Side-chain swaps in a nanobody against a Brachyspira histidine kinase

The surface this nanobody covers on a histidine kinase from Brachyspira is mostly helical, with exposed leucines, phenylalanines and a methionine lying among acidic side chains. Every structure and binding effect described here is computed, and none has been measured.

Target sequence, possibly one domain of the kinase: MIDDDFFNNIEEYIKKTDIEFDILFVDSITKDKIALLVNKILIKYKIEKYYEDVIYILMELITNAIKARYLHLISLKVLNEMYPNYSLDEYYSNPDIMKKYSDIFRDDESREKLKNILKNENKFLSDNNNNIDNFYNDVLLLNENTKSKFIIKLFIHITKNNVEFDIVNDSPLIMLGRTRIDSKRLTFKEYYNNDMVESFFLEQLDNTESAGFGLALCDLRLYNIGLEPTKHLEIYNDNNKTHSKLIIPIKGVFSHLIFHNKY

Starting nanobody: QLQLVESGGGLVQPGGSLRLSCEASGFAVSSYAMGWYRQAPGKQRELVAYIARNGRTGYADSVKGRFTISRDNAKNTVYLQMNSLRPEDTAIYYCAKASVTRRGDLSIYWGKGTPVTVSS

A model of the two together, with the target as the first chain:
């Protein structure tokens, strides 16, 4: 739920070392709250030089989490038709079922359904008289027992050495999906090191996985500010949830080595 | 004023050849990654070939060995030599310029396209 006093109480928010923020949609108010929170935190720890990159990366990660939320819903509906007597825990413990989950999650039919859901989401967010229950009930076909499972969480953890932004969604990242992400990130690293960043994106334009552009662009930003993406943007599965964790160092380890990169 | 003008398309019999040209103005083709794409009726636009700023090239599997991308920096032009043409190569062919800013802003600029028909 949106805290109407958030903007007036921002200084009390940033005193904490552990902040939890619920995200249903990326509407204008949510964007403003995240932008203010991130700006204040980065200024407090004297790393505001990373602000534009952190905001870009967080918005891409949240957008990917929203898409994964809907693909997760689509996949579970198909699995429930195939295996109506199974609980969610029984799905997650069965490798053959989870292979089917992954296949459904990535197939063309699910991608077309995703496009329709996102179109309706955009209409919902643009309508001044919107009713979130209509979106849940009519577009997503949810019941009251499943609505709370679609909240994306942003956890902010302040440690001695880092500010960590952890975006968590209910879609599990199975080993096959993890391997695909890791492989794409290694491929992009090769293109980046060979000064071929634009060629990477030319190769990917006709790929229906255009959402994968966001992760490569996030890695590009990290490379350009001297942060190794595999160390500073971790994507992993924990307790059947996907974590996308952005780790920004507080101390300027490379302060005299920070310079304008080509990219 | 930035512009990409494709030419060289037309009707050709299977097994024939065409050379497409993409003349650029407003920027140097040597300073950007350049590519050729095609779109057949009812299908998604697909990559055919690219040439990177450093001169490295890449090709779609369906055209390897038959198509060659090149550029002439003096004429500020990118070419696609298409040999051994097949009916499935029928499409509108588009030239593209790719740029990515340091901030990660991806920009693709498209030409208007030139039609290629391969028909007996």
């Amino acid at each position: 739920m949106i805290d109407d006093d958030f903007f007036n109480n921002i200084e009390e928010y940033i005193k904490k070392t552990d902040i939890e923020f619920d995200i249903l949609f990326v509407d204008s108010i949510t964007k403003d709250k995240i932008a203010l929170l991130v700006n204040k935190i980065l200024i407090k720890y004297k790393i505001e030089k990373y602000y534009e990159d952190v905001i870009y990366i967080l918005m891409e990660l949240i957008t990917n989490a929203i898409k994964a939320r809907y693909l997760h819903l689509i996949s579970l509906k198909v699995l429930n038709e195939m295996y109506p007597n199974y609980s969610l825990d029984e799905y997650y413990s069965n490798p053959d079922i989870m292979k089917k989950y992954s296949d459904i999650f990535r197939d063309d039919e699910s991608r077309e359904k995703l496009k329709n859901i996102l179109k309706n989401e955009n209409k919902f967010l643009s309508d001044n008289n919107n009713n979130i229950d209509n979106f849940y009930n009519d577009v997503l076909l949810l019941n009251e027992n499943t609505k709370s499972k679609f909240i994306i969480k942003l956890f902010i953890h302040i440690t001695k050495n880092n500010v960590e932004f952890d975006i968590v969604n209910d879609s599990p990242l199975i080993m096959l999906g993890r391997t695909r992400i890791d492989s794409k990130r290694l491929t992009f690293k090769e293109y980046y090191n060979n000064d071929m960043v634009e060629s990477f994106f030319l190769e990917q334009l006709d790929n229906t996985e255009s959402a994968g552009f966001g992760l490569a662009l996030c890695d590009l930003r990290l490379y350009n500010i001297g942060l190794e993406p595999t160390k500073h943007l971790e994507i992993y599965n924990d307790n059947n949830k996907t974590h996308s964790k952005l780790i920004i160092p507080i101390k300027g380890v490379f302060s005299h080595l920070i310079f304008h990169n080509k990219y | 004023q930035l512009q990409l003008v494709e030419s060289g398309g037309g009707l050709v019999q299977p097994g024939g050849s065409l050379r497409l040209s993409c003349e650029a103005s407003g920027f140097a083709v040597s300073s950007y990654a350049m590519g050729w794409y095609r779109q057949a009726p009812g299908k998604q636009r697909e990559l055919v070939a690219y040439i990177a700023r450093n001169g490295r090239t890449g090709y779609a599997d369906s055209v390897k060995g038959r198509f060659t991308i090149s550029r002439d920096n003096a004429k500020n032009t990118v070419y696609l030599q298409m040999n051994s043409l097949r009916p499935e190569d029928t499409a509108i062919y588009y030239c593209a310029k790719a740029s990515v800013t340091r901030r990660g802003d991806l920009s693709i600029y498209w030409g208007k396209g030139t039609p290629v028909t391969v028909s007996s």

Numbering runs sequentially along each chain, without an antibody scheme. Residues numbered up to 120 here belong to the binder, and those above 190 to the target.

1. Problem: What does G58->K in CDR2 do to the starting design? Solution: Computed binding goes up. Glycine has no lasting contact, whereas lysine lies against the target's E203 and forms a salt bridge with it. That charge pairing probably outweighs the hydrogen bond lost between binder R56 and target N194. This mutant becomes the running best.

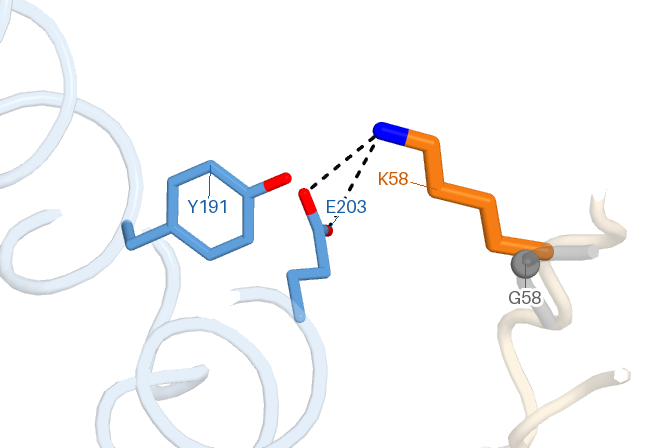
G58->K with target Y191 and E203, showing the old side chain in gray, the new one in orange and target residues in blue. In every panel, a dashed line is a polar contact in that particular model; some don't hold up in repeat predictions, and the text doesn't count them.

2. Problem: How does V100->T in CDR3 fare? Solution: It scores about level with the running best, so valine stays. Valine rests on target V197, E198 and F201. The similarly sized threonine hydrogen-bonds to E198 and touches L220, while binder D105 gains a salt bridge to R221. The new polar contacts seem only to make up for the lost nonpolar ones.

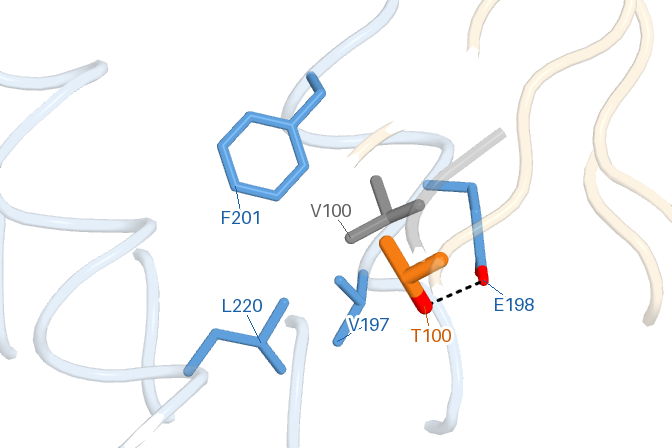
V100->T with target V197, E198, F201 and L220.

3. Problem: What follows from R102->S in CDR3? Solution: Predicted binding is essentially unchanged, and the swap is not kept. Both residues hydrogen-bond to target N224 through their backbone, which may be why the side chain matters little.

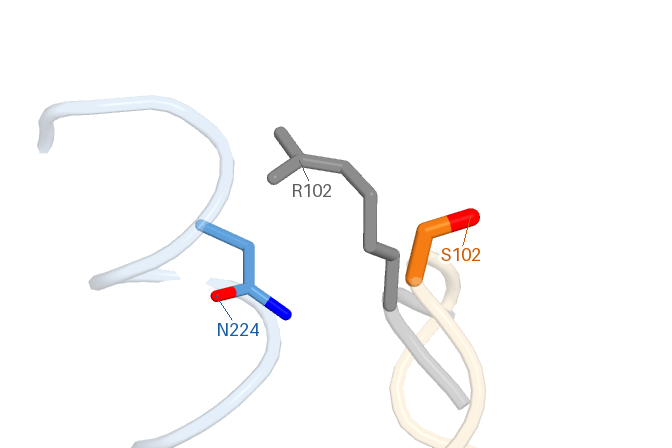
R102->S with target N224.

4. Problem: What is the effect of M34->W in CDR1? Solution: The predicted effect is positive, and W34 joins the running best. Either residue only grazes target L202, so direct contact does not explain the gain. Elsewhere, binder R53 settles against E198 and D105 pairs with R221, while Y50 leaves L202. The larger ring may act by shifting the binder's loops.

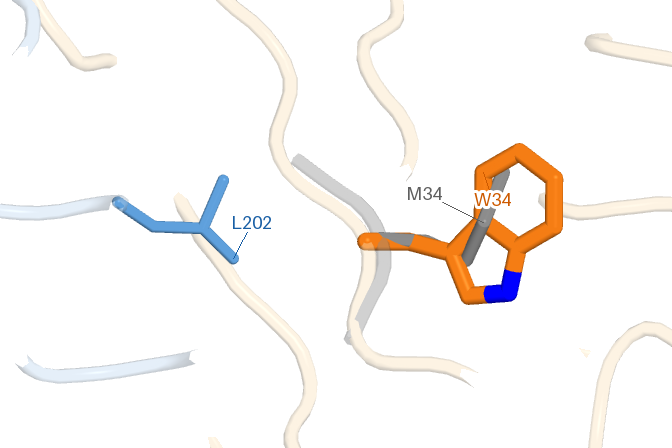
M34->W with target L202.

5. Problem: What happens with A98->R in CDR3? Solution: The mutant scores far below the running best and is dropped. Alanine fits against target E198 and L202, but with arginine the binder cannot be placed reliably. Although its charge complements E198, arginine is probably too long for this spot.

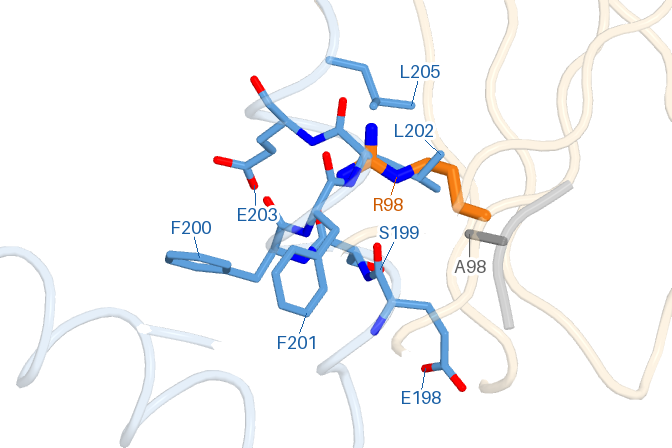
A98->R laid onto the earlier design's pose, with target E198, S199, F200, F201, L202, E203 and L205.

6. Problem: How does A52->L + R102->K + G104->K, spanning CDR2 and CDR3, compare? Solution: Computed binding goes down sharply, and none is kept. A52 sits on target M196, whereas leucine merely brushes S199 and L202. Binder Y50 also leaves M196, and R53 loses its salt bridge to D195 and its packing against E198. K104 now touches N224, but position 102 loses its bond there. Crowding in CDR2 is plausible, though no single swap is isolated.

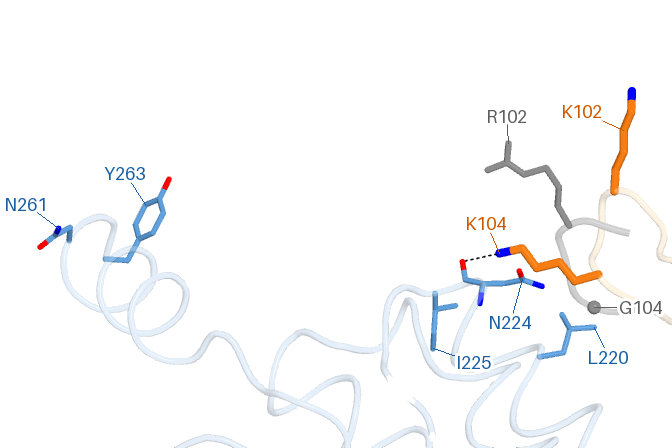
G104->K and R102->K with target L220, N224, I225, N261 and Y263.

7. Problem: What comes of G35->L + R103->H + L106->V, in CDR1 and CDR3? Solution: The predicted effect is strongly negative, and the mutant is discarded. Beforehand, G35 and R103 hardly reach the target, while L106 lies on its F201 and F213. The mutant has no dependable bound model, so added bulk at 35 and shorter reach at 106 are only possible causes.

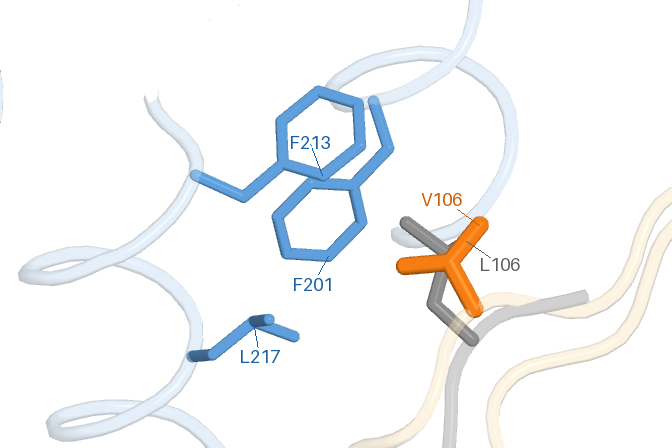
L106->V with target F201, F213 and L217.

8. Problem: Does R56->K in CDR2 alter the prediction? Solution: The result is about even, and arginine remains. Both side chains lean on target M196, probably through the hydrocarbon stem they share. Binder Y50 regains L202 without evident benefit.

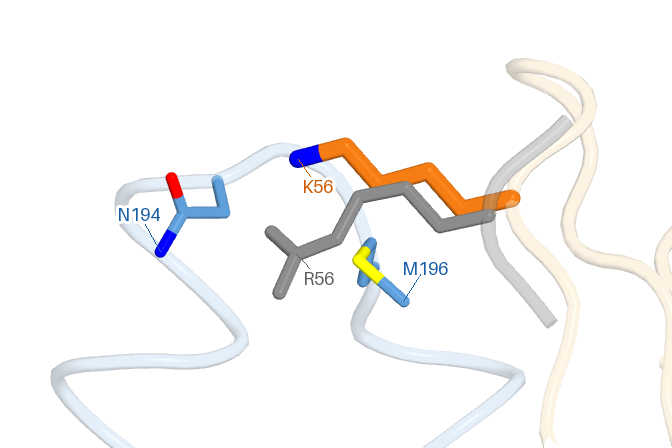
R56->K with target N194 and M196.

9. Problem: Where does A33->S + R102->L + L106->M, in CDR1 and CDR3, land? Solution: It comes out behind in the prediction and is set aside. Each position keeps its target partners: E198 for 33, N224 for 102, and F201 and F213 for 106. Binder R53 stops packing against E198, but otherwise the contacts offer little explanation.

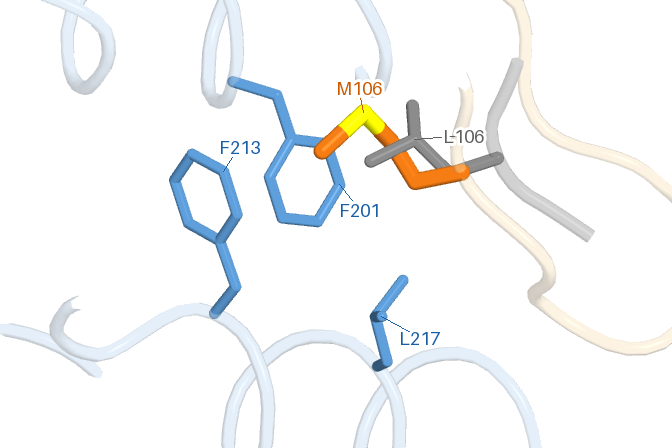
L106->M with target F201, F213 and L217.

10. Problem: What does A98->N + S99->R + R102->H do in CDR3? Solution: It is predicted to impair binding, so the running best stands. N98 keeps alanine's contacts with target E198 and L202 and adds a hydrogen bond to the E198 backbone. R99, like serine, scarcely meets E198, and H102 retains the backbone bond to N224. Binder V100 gains a backbone bond to E198, but the salt bridge from D105 to R221 disappears, perhaps costing more than the new bonds return.

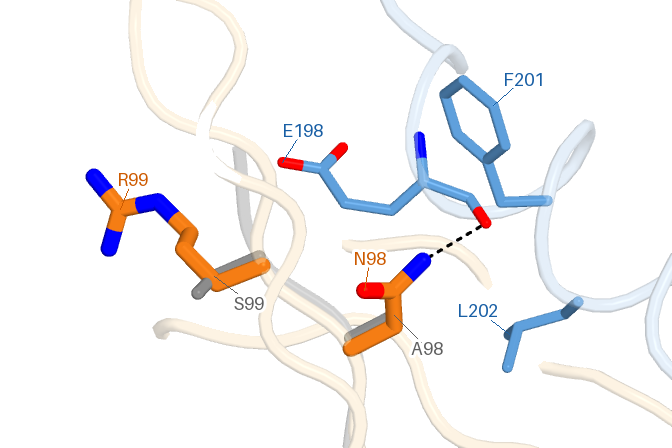
A98->N and S99->R with target E198, F201 and L202.

11. Problem: What about R102->K alone? Solution: Computed binding holds steady, and arginine is retained. The backbone bond to target N224 persists, as it does with serine. This suggests that the drop in mutant 6 comes from its other swaps or from the combination.

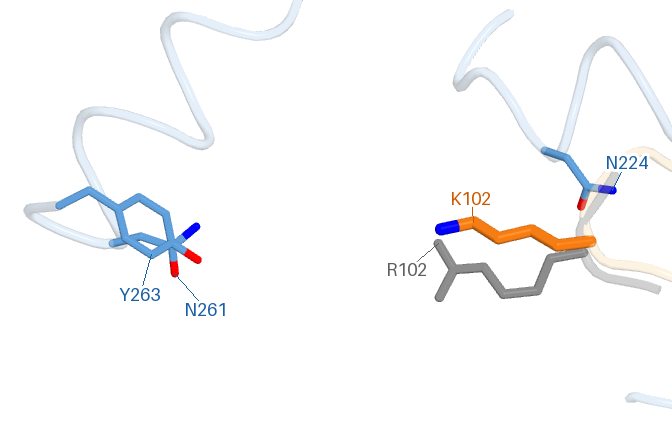
R102->K with target N224, N261 and Y263.

12. Problem: How does G35->W + R56->I + R102->W, one swap in each CDR, perform? Solution: It falls far behind in the prediction and is not kept. In the running best, G35 skims target L202, R56 rests on M196 and R102 bonds to N224. No trustworthy placement emerges for the mutant. As in mutant 7, a large residue replaces G35, which hints at a lack of room without proving it.

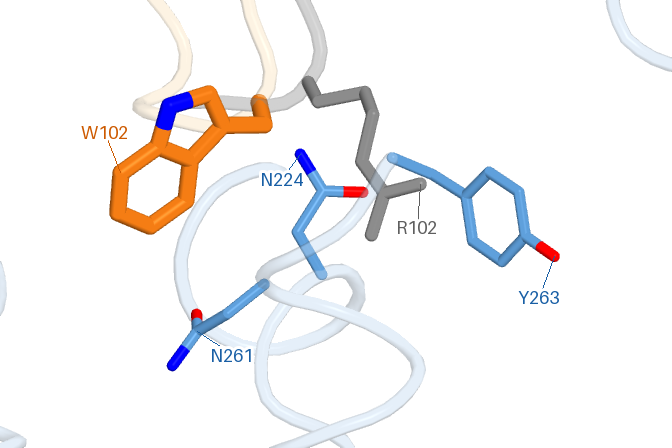
R102->W with target N224, N261 and Y263.

13. Problem: What results from Y32->D + A98->T + T101->S, in CDR1 and CDR3? Solution: The mutant scores above the running best, and all three swaps are carried forward. T98 keeps target E198 and L202, adds F201 and L205, and hydrogen-bonds to the E198 backbone. Its methyl and hydroxyl groups seem suited to this mixed surface. D32 replaces a tyrosine with no stable contact and puts a negative charge near E198, normally unfavorable, while S101 loses a faint touch on N224. Binder Y37 trades packing on L202 for a bond to the L205 backbone, Y50 regains L202, and K58 loses packing on E203 but keeps its salt bridge. T98 is a plausible contributor, but the gain belongs to the set.

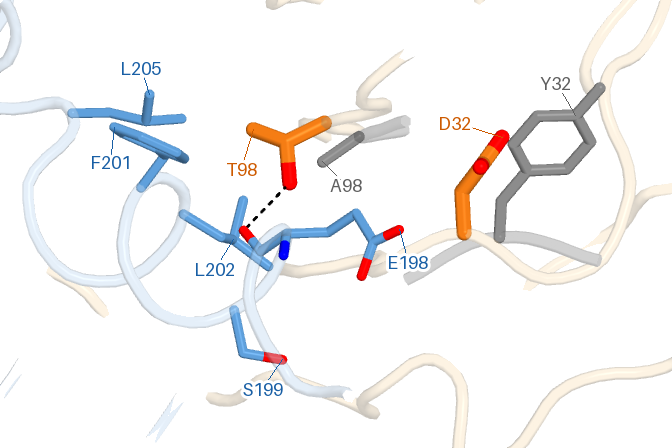
A98->T and Y32->D with target E198, S199, F201, L202 and L205.

14. Problem: How does the design respond to L106->Y in CDR3? Solution: Computed binding goes down, so leucine stays. Leucine contacts target F201, F213 and L217, while tyrosine misses F201. Binder L47 also loses E203, although R103 gains a backbone bond to R221. A flat ring with a polar tip appears to fit this hydrophobic patch less well.

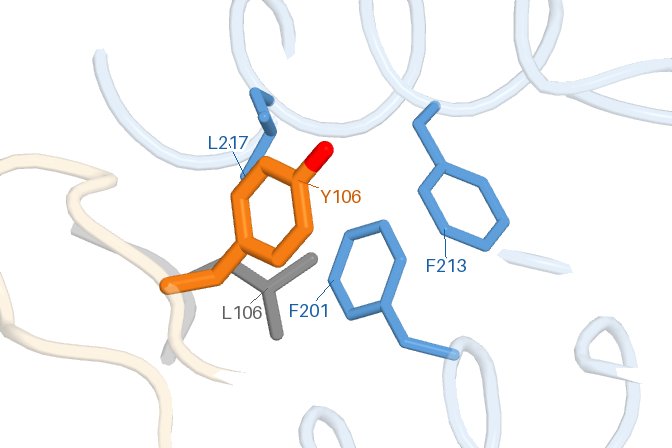
L106->Y with target F201, F213 and L217.

15. Problem: What does N54->F in CDR2 bring? Solution: The predicted effect is neutral, and the swap is left out. Asparagine hydrogen-bonds to the backbone of target N194, whereas phenylalanine lies against D195, apparently an even exchange.

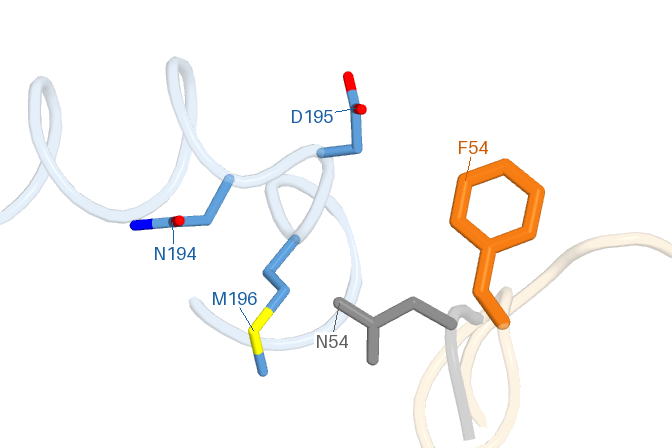
N54->F with target N194, D195 and M196.

16. Problem: How does Y50->F + R56->G + T98->P, in CDR2 and CDR3, turn out? Solution: It is predicted to impair binding severely and is dropped. Lacking the hydroxyl, F50 loses the hydrogen bond to target E203, and it also leaves M196 and L202. G56 has no side chain to lay on M196. P98 gives up F201, L205 and the bond to the E198 backbone, while binder Y37 returns to L202 and loses its bond to L205. Any of these losses could contribute.

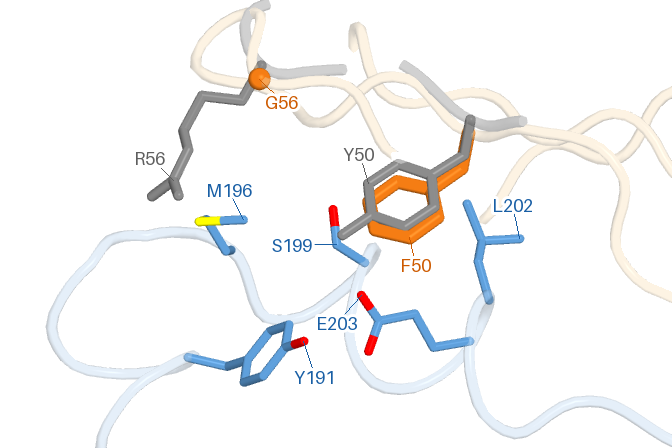
Y50->F and R56->G with target Y191, M196, S199, L202 and E203.

17. Problem: What does R56->K do on the present running best? Solution: The two score about the same, and R56 stays. Lysine again preserves the contact with target M196. Binder N54 loses its bond to N194 at no clear cost, in keeping with mutant 15.

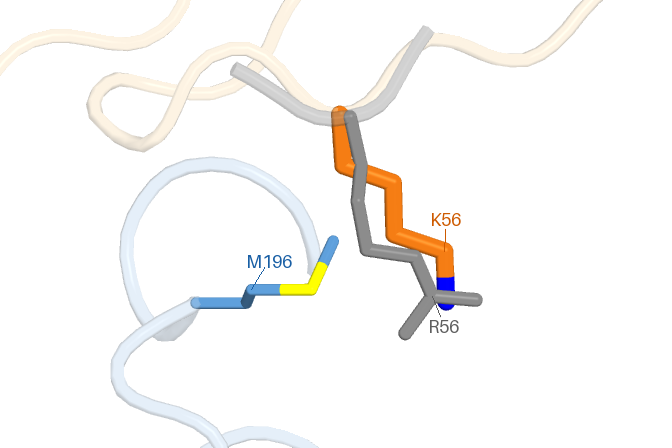
R56->K with target M196.

The overall best is mutant 13, which carries Y32->D + M34->W + G58->K + A98->T + T101->S. It comes out far ahead of the start in the prediction, and its interface is modelled with confidence.

Final nanobody: QLQLVESGGGLVQPGGSLRLSCEASGFAVSSDAWGWYRQAPGKQRELVAYIARNGRTKYADSVKGRFTISRDNAKNTVYLQMNSLRPEDTAIYYCAKTSVSRRGDLSIYWGKGTPVTVSS

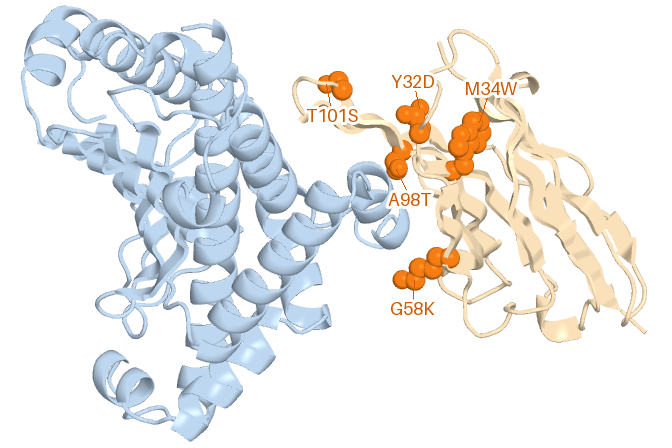
The whole final complex, with the target in pale blue, the binder in pale orange and side chains that differ from the start as orange spheres.

The predictions favor a binder that covers the target's hydrophobic residues and pairs with the charges around them. For the nonpolar surface, that means leucine at 106 on F201, F213 and L217, a compact residue such as threonine at 98 against F201 and L202, and binder Y37, I108 and W110 around L205. For the charges, it means lysine at 58 and tyrosine at 50 facing E203, arginine at 53 facing E198, and aspartate at 105 facing R221. Binder A52 and arginine or lysine at 56 cover M196, and tryptophan at 34 seems to help indirectly. Only K58 and W34 show predicted gains as single swaps, so the rest of this advice leans on contacts and other comparisons.

Positions 54, 100 and 102 tolerate the single swaps tried. The predictions argue against arginine at 98 and tyrosine at 106 and, less certainly because those swaps come in groups, against adding bulk at 35 or 52 or stripping the contacts at 50, 56 and 98 together.